Mutating a nanobody against a UBP-type domain

The site on this UBP-type domain-containing protein posed a mixed chemical problem. It combined large aromatic rings, which tend to favor burial, with charged side chains and loop backbone, which need polar partners once water is displaced. Every structure and binding effect described here, however reasonable it looks, was computed rather than measured.

Target sequence: MAGVGDWKHIKKAECPHIADLKEDTTSEKDACEVCGFNEDLRICLTCGKVFCCESHNAHNTEHFKSSDHPFVKPHKCDYNWLWCYKCNAFLEF

Starting nanobody sequence: QLQLVESGGGLVQAGGSMRLSCAASRNIEYYFVGWHRQAPGKQRELVAKIDTYSTDYADSVKGRFTISRDNTKNTVYLQMNSLKVEDTAVYYCAAAGPPSEDLYWGQGTQVTVSS

Residues were numbered sequentially along each chain, without an antibody numbering scheme. In the starting model, the nanobody's CDR1 loop reached target Trp7, Glu54 and the helix around Phe64. CDR2 met the target's N-terminus, Tyr85 and Asn88, while CDR3 lay against target Trp81 and Trp83. This nanobody was the first working design, the sequence on which mutations were made until a better one replaced it.

The first design carried p.Pro98His/p.Pro99Tyr in CDR3 and was predicted to be a much weaker binder than the working design. Both prolines had rested on target Trp83, and Pro99 had also contacted target Val72 and Trp81 and hydrogen-bonded through its backbone to Arg42. The variant could not be placed reliably. Two larger rings may have crowded the surface or reshaped the loop, but their effects could not be separated.

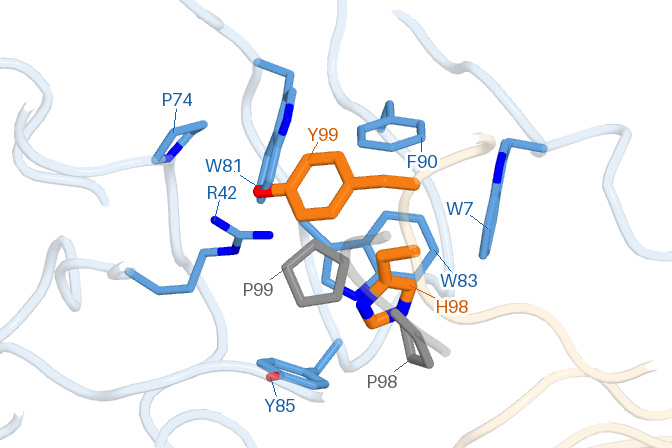
The p.Pro98His/p.Pro99Tyr variant laid onto the earlier pose, with old side chains gray, new ones orange, and target residues, including Arg42, Trp81 and Trp83, blue. Only one of the repeated predictions is pictured each time, with dashes for its possible hydrogen bonds; some don't hold up in repeat predictions, and the text doesn't count them.

Judged against the working design, p.Tyr53Ala/p.Pro98Tyr conferred greatly diminished predicted binding. Binder Tyr53, in CDR2, had hydrogen-bonded to the backbone of target Tyr85 and leaned on Asn88. Alanine removed that ring and hydroxyl, while tyrosine added bulk where Pro98 had met target Trp83. No dependable binding arrangement emerged, and either mutation could have been responsible.

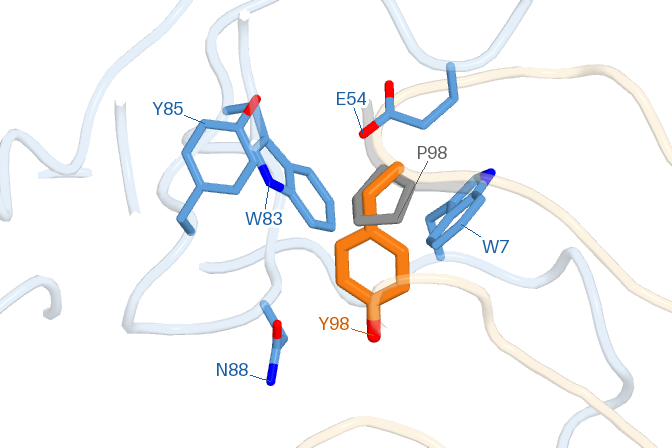
The p.Pro98Tyr mutation with target Trp7, Glu54, Trp83, Tyr85 and Asn88.

With p.Asp56Tyr in CDR2, engagement with the target likely faded. The aspartate had sat against target Met1. Although aromatic rings often pair well with methionine, the model of this complex was too uncertain to show what the tyrosine did.

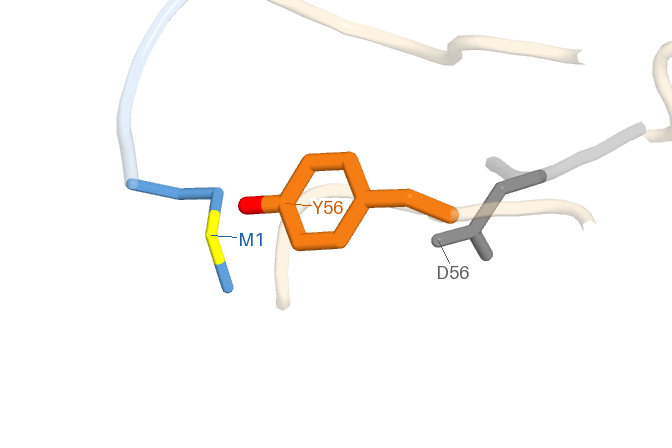
The p.Asp56Tyr mutation with target Met1.

As a variant of the working design, p.Tyr53Asp was a weaker predicted binder. Its position on the target was unresolved. Aspartate was probably a poor substitute because it could neither donate a hydrogen bond to the backbone of target Tyr85 nor lay a ring against Asn88.

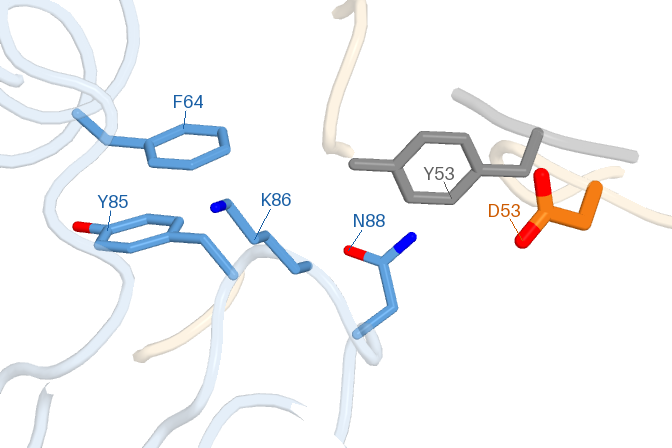
The p.Tyr53Asp mutation with target Phe64, Tyr85, Lys86 and Asn88.

Compared with the working design, p.Pro98Gly conferred improved predicted binding and was carried forward. Where proline had pressed on target Trp83, glycine only grazed Trp7, Trp83 and Phe90. Binder His36 and Ala96 gained contact with target Val4 as Leu103 lost it, and binder Pro99 exchanged target Trp81 for Glu54. Since glycine itself offered so little surface, the benefit probably came from letting CDR3 settle differently.

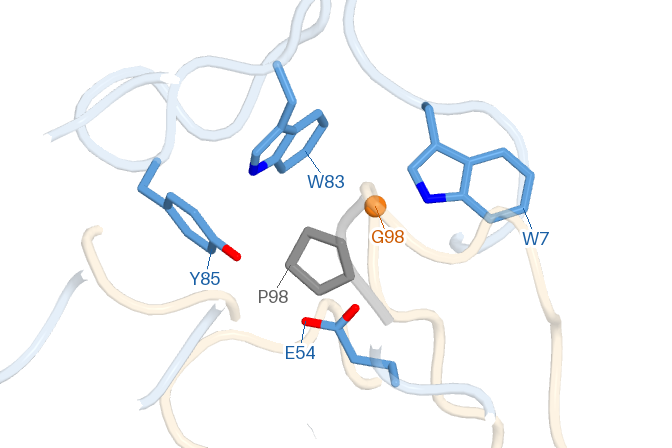
The p.Pro98Gly mutation with target Trp7, Glu54, Trp83 and Tyr85.

The p.Ser100Lys variant's engagement with the target was expected to weaken. This CDR3 serine had touched target Glu54, whereas lysine lay against Trp81. Binder Tyr31 gained a hydrogen bond to the target's Glu54 backbone. Binder Pro99 regained target Trp81 but lost Val72, Tyr85 and its bond to Arg42, suggesting that the longer side chain displaced its neighbor.

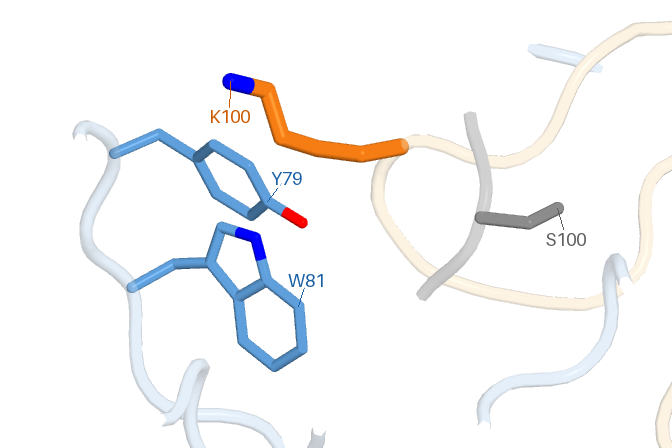
The p.Ser100Lys mutation with target Tyr79 and Trp81, the old binder laid onto the new pose.

The next design, p.Phe32Glu in CDR1, was a stronger predicted binder and became the working design. Phenylalanine had contacted target Trp7, Trp83 and Asn88. Glutamate kept Trp7, reached Val4 and hydrogen-bonded to the backbone of Gly5. Elsewhere, binder Asp51 gained a hydrogen bond to target Asn88, binder Leu103 replaced His36 and Ala96 at target Val4, and binder Glu101 lost a bond to target Trp81. A carboxylate able to accept a backbone hydrogen bond apparently suited the target's N-terminal loop better than a nonpolar ring did.

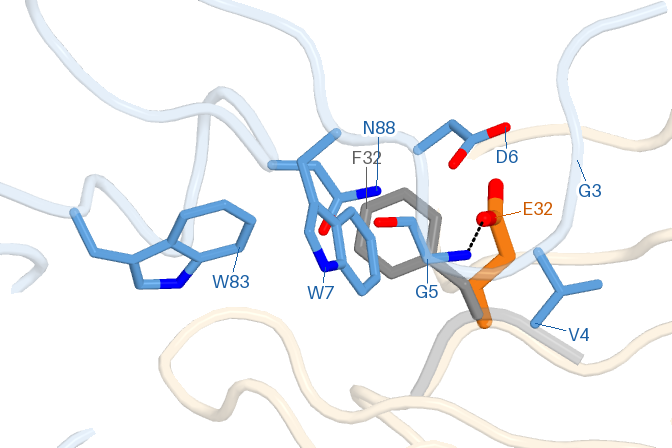
The p.Phe32Glu mutation with target Val4, Gly5, Trp7, Trp83 and Asn88.

Judged against the working design, now carrying Glu32 and Gly98, p.Pro99Tyr conferred sharply diminished predicted binding. Proline had nestled among target Glu54, Trp81, Trp83 and Tyr85, with its backbone bonded to Arg42. With tyrosine, no trustworthy complex was obtained. In this sequence, the loop may have been unable to position a larger ring once proline's constraint was gone.

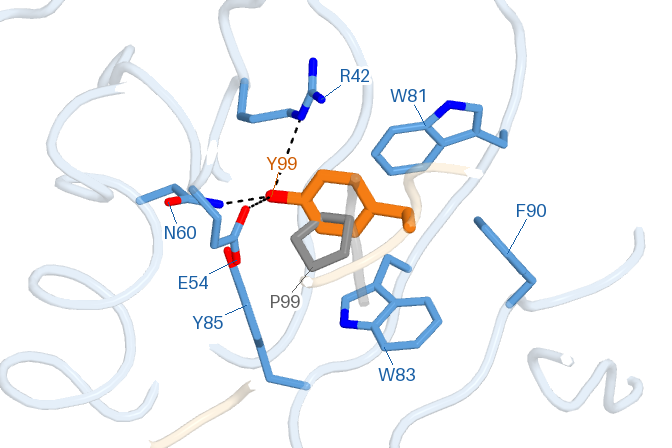
The p.Pro99Tyr mutation with target Arg42, Glu54, Asn60, Trp81 and Trp83.

With p.Glu29Pro in CDR1, modelled engagement fell steeply. Glutamate had only brushed target Lys65, and proline made no lasting contact. Although binder Lys49 gained target Val4, hydrogen bonds disappeared from binder Arg26, Asp51 and Tyr53 to target His56, Asn88 and Tyr85, respectively. Proline's restricted backbone may have distorted CDR1 and shifted the wider interface.

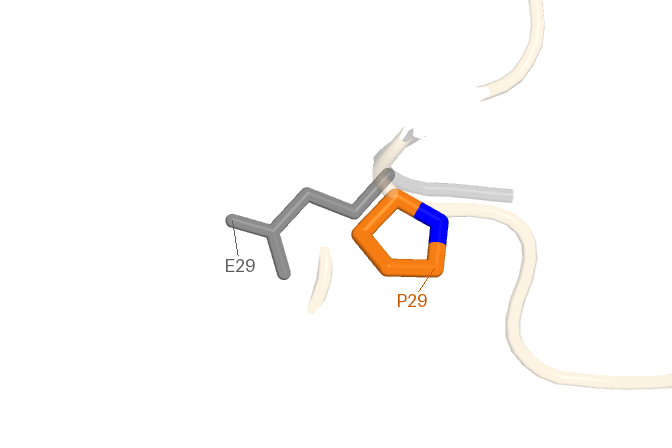
The p.Glu29Pro mutation, with the old binder laid onto the new pose and no target residue near enough to draw.

As a variant of the working design, p.Gly34Asp in CDR1 was computed to be a weaker binder. Glycine had scarcely reached target Val4, while aspartate contacted Gly3 and Val4 and bonded to the Val4 backbone. Binder Leu46 and Lys49 also gained target Ala2. However, binder Glu32 lost its bond to target Gly5, so the two nearby carboxylates may have competed for the same stretch of backbone.

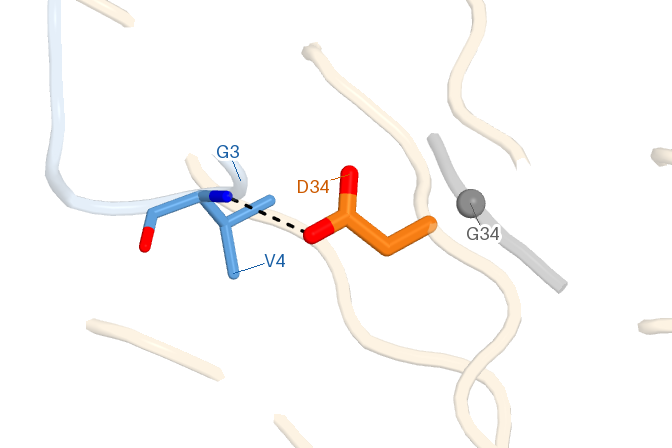
The p.Gly34Asp mutation with target Gly3 and Val4.

Set against the working design, p.Arg26His in CDR1 conferred essentially no change in predicted binding and was not retained. Arginine had hydrogen-bonded to the backbone of target Glu54 and His56, whereas histidine found no stable partner. Those bonds apparently added little net benefit, perhaps because water could replace them.

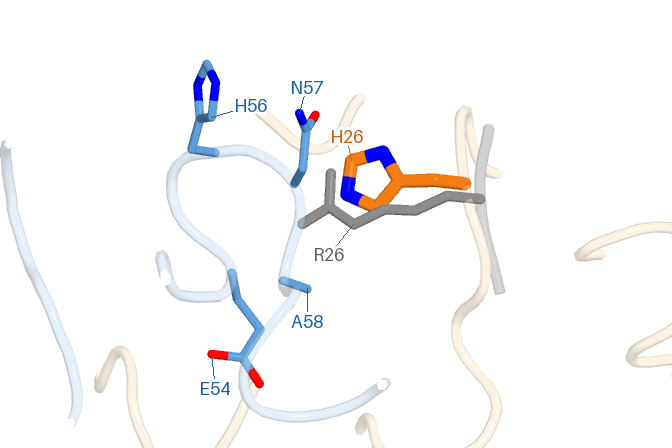
The p.Arg26His mutation with target Glu54, His56, Asn57 and Ala58.

The p.Pro99Leu variant's engagement was predicted to fade severely. Leucine offered a nonpolar side chain where proline had met target Trp81, Trp83 and Tyr85, yet the nanobody took up no well-defined position. Hydrophobicity alone seemed insufficient to replace proline's shape and backbone constraint in this loop.

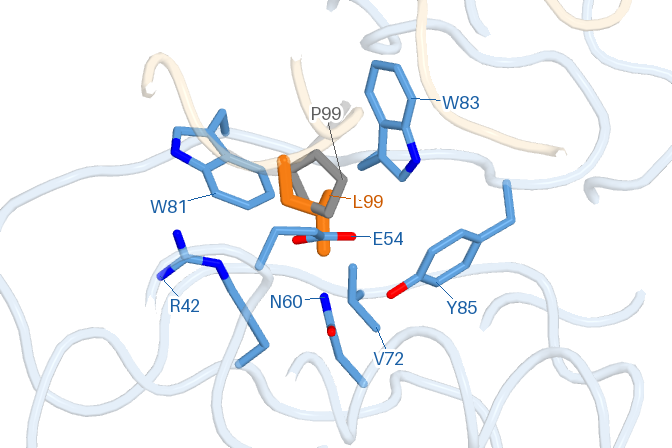
The p.Pro99Leu mutation with target Arg42, Glu54, Trp81, Trp83 and Tyr85.

The p.Tyr53Trp design was a weaker predicted binder than the working design. Tyrosine had lain against target Lys86 and Asn88 while bonding to the Tyr85 backbone, and tryptophan merely skimmed these residues. Binder Lys49 gained target Val4, but binder Asp51 lost its bond to target Asn88. The larger indole presumably could not reproduce the placement of tyrosine's ring and hydroxyl.

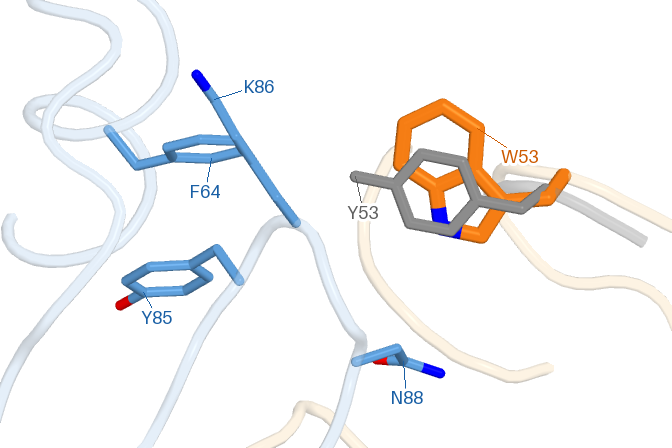
The p.Tyr53Trp mutation with target Phe64, Tyr85, Lys86 and Asn88.

Relative to the working design, p.Lys49Phe in CDR2 conferred diminished predicted binding. Lysine had contacted target Met1 and hydrogen-bonded to the Ala2 backbone. Phenylalanine, whose side chain cannot donate that bond, met target Val4 instead. Binder Glu32 lost Val4, and the binder's framework residue Leu46 lost target Gly3, suggesting a poorer fit along the N-terminus.

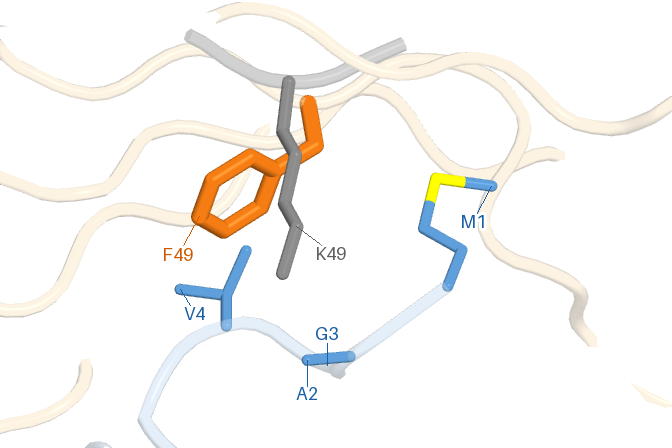
The p.Lys49Phe mutation with target Met1, Ala2, Gly3 and Val4.

With p.Gly97Ala/p.Pro99Tyr in CDR3, predicted engagement intensified greatly, and both mutations entered the working design. Gly97 had made only glancing contact with target Trp7 and Glu54, whereas alanine rested on Glu54. Tyr99 gave up proline's contacts with target Arg42 and Tyr85, but fitted against Cys53, Trp81, Trp83 and Phe90 and hydrogen-bonded to Asn60 and the Glu54 backbone. The backbone of binder Ser100 gained a bond to target Trp7, while binder Leu46 lost target Gly3 and binder Tyr104 lost its bond to target Glu54.

On its own, p.Pro99Tyr had fared far worse in the same background, so Ala97 made the difference between those two designs. Its methyl group may have steadied the loop so that tyrosine could both bury its ring and satisfy its hydroxyl. Alanine's value without Tyr99 was not tested.

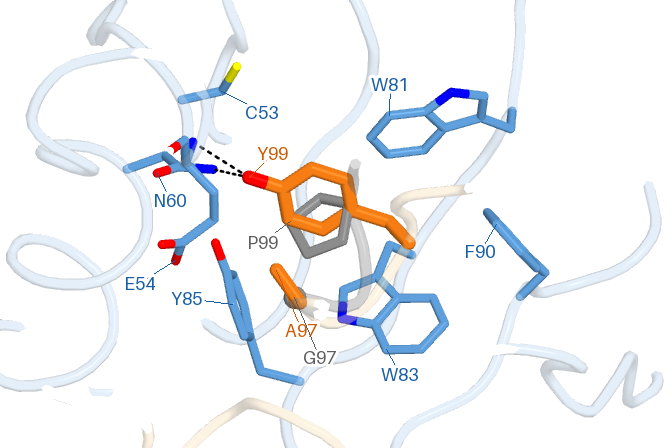
The p.Gly97Ala/p.Pro99Tyr mutations with target Cys53, Glu54, Asn60, Trp81, Trp83 and Phe90.

As a variant of this working design, p.Val33Trp in CDR1 was a far weaker predicted binder. Neither side chain made more than marginal contact with target Val4. Binder Lys49 gained Val4, but binder Arg26 and Tyr99 lost their bonds to the backbone of target His56 and Glu54, respectively. Direct contacts at position 33 did not explain the drop, though the added bulk may have disturbed the nanobody's own packing.

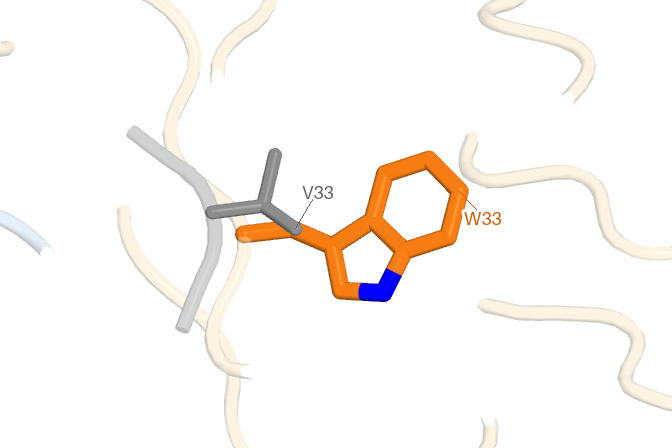
The p.Val33Trp mutation, with no target residue near enough to draw.

Judged against the working design, p.Glu32Asp/p.Asp56Ser conferred greatly diminished predicted binding. The shorter Asp32 still touched target Val4 and Trp7 but lacked the bond to Gly5, while Ser56 kept the contact with target Met1. Binder Lys49 traded target Met1 for Val4, and binder Leu46 regained target Gly3. Binder Tyr99 gained a backbone bond to target Arg42 but lost its bonds to Glu54 and Asn60. Reduced reach at position 32 was a plausible cause, although neither mutation was tested alone.

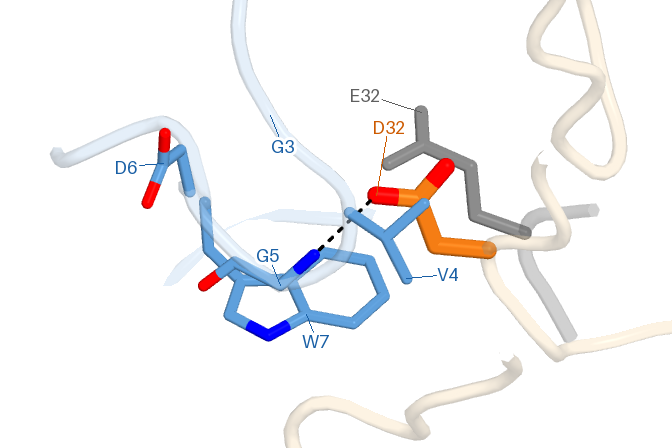
The p.Glu32Asp mutation with target Gly3, Val4, Gly5, Asp6 and Trp7.

The best design overall was p.Phe32Glu/p.Gly97Ala/p.Pro98Gly/p.Pro99Tyr. It was predicted to bind far better than the starting nanobody, and its interface was modelled with confidence.

Final sequence: QLQLVESGGGLVQAGGSMRLSCAASRNIEYYEVGWHRQAPGKQRELVAKIDTYSTDYADSVKGRFTISRDNTKNTVYLQMNSLKVEDTAVYYCAAAAGYSEDLYWGQGTQVTVSS

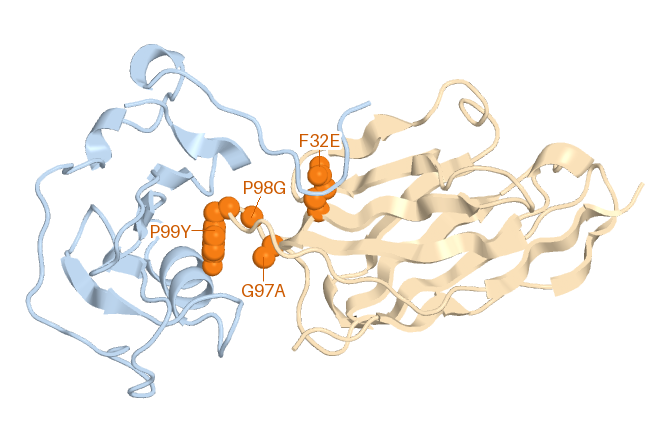
The whole final complex, with the target pale blue, the binder pale orange, and the side chains changed by p.Phe32Glu/p.Gly97Ala/p.Pro98Gly/p.Pro99Tyr as orange spheres.

Against this target, the predictions favored side chains that combined close packing with a well-placed hydrogen bond, often to backbone. In CDR3, that meant Tyr99 against target Trp81, Trp83 and Phe90, bonded to Asn60 and Glu54 and preceded by the small residues Ala97 and Gly98. Along the target's N-terminus, it meant a long acceptor, binder Glu32, for Gly5 and a long donor, binder Lys49, for Ala2. Near target Tyr85 and Asn88, tyrosine was the preferred residue among those tried at binder position 53, with Asp51 bonding alongside it. Binder Tyr30 covered the target helix and Tyr31 met target Glu54, though neither was varied, while binder Arg26 tolerated replacement by histidine.

The predictions disfavored proline at binder position 29, tryptophan at 33, aspartate at 34, phenylalanine at 49, tyrosine at 56 and lysine at 100, as well as tyrosine or leucine at 99 while 97 remained glycine. Aromatic rings at 98 and a shorter acid at 32 also appeared in poor designs, but only alongside other mutations. New contacts often failed to pay when they cost existing hydrogen bonds, and a side chain's predicted value could depend on the loop residues around it.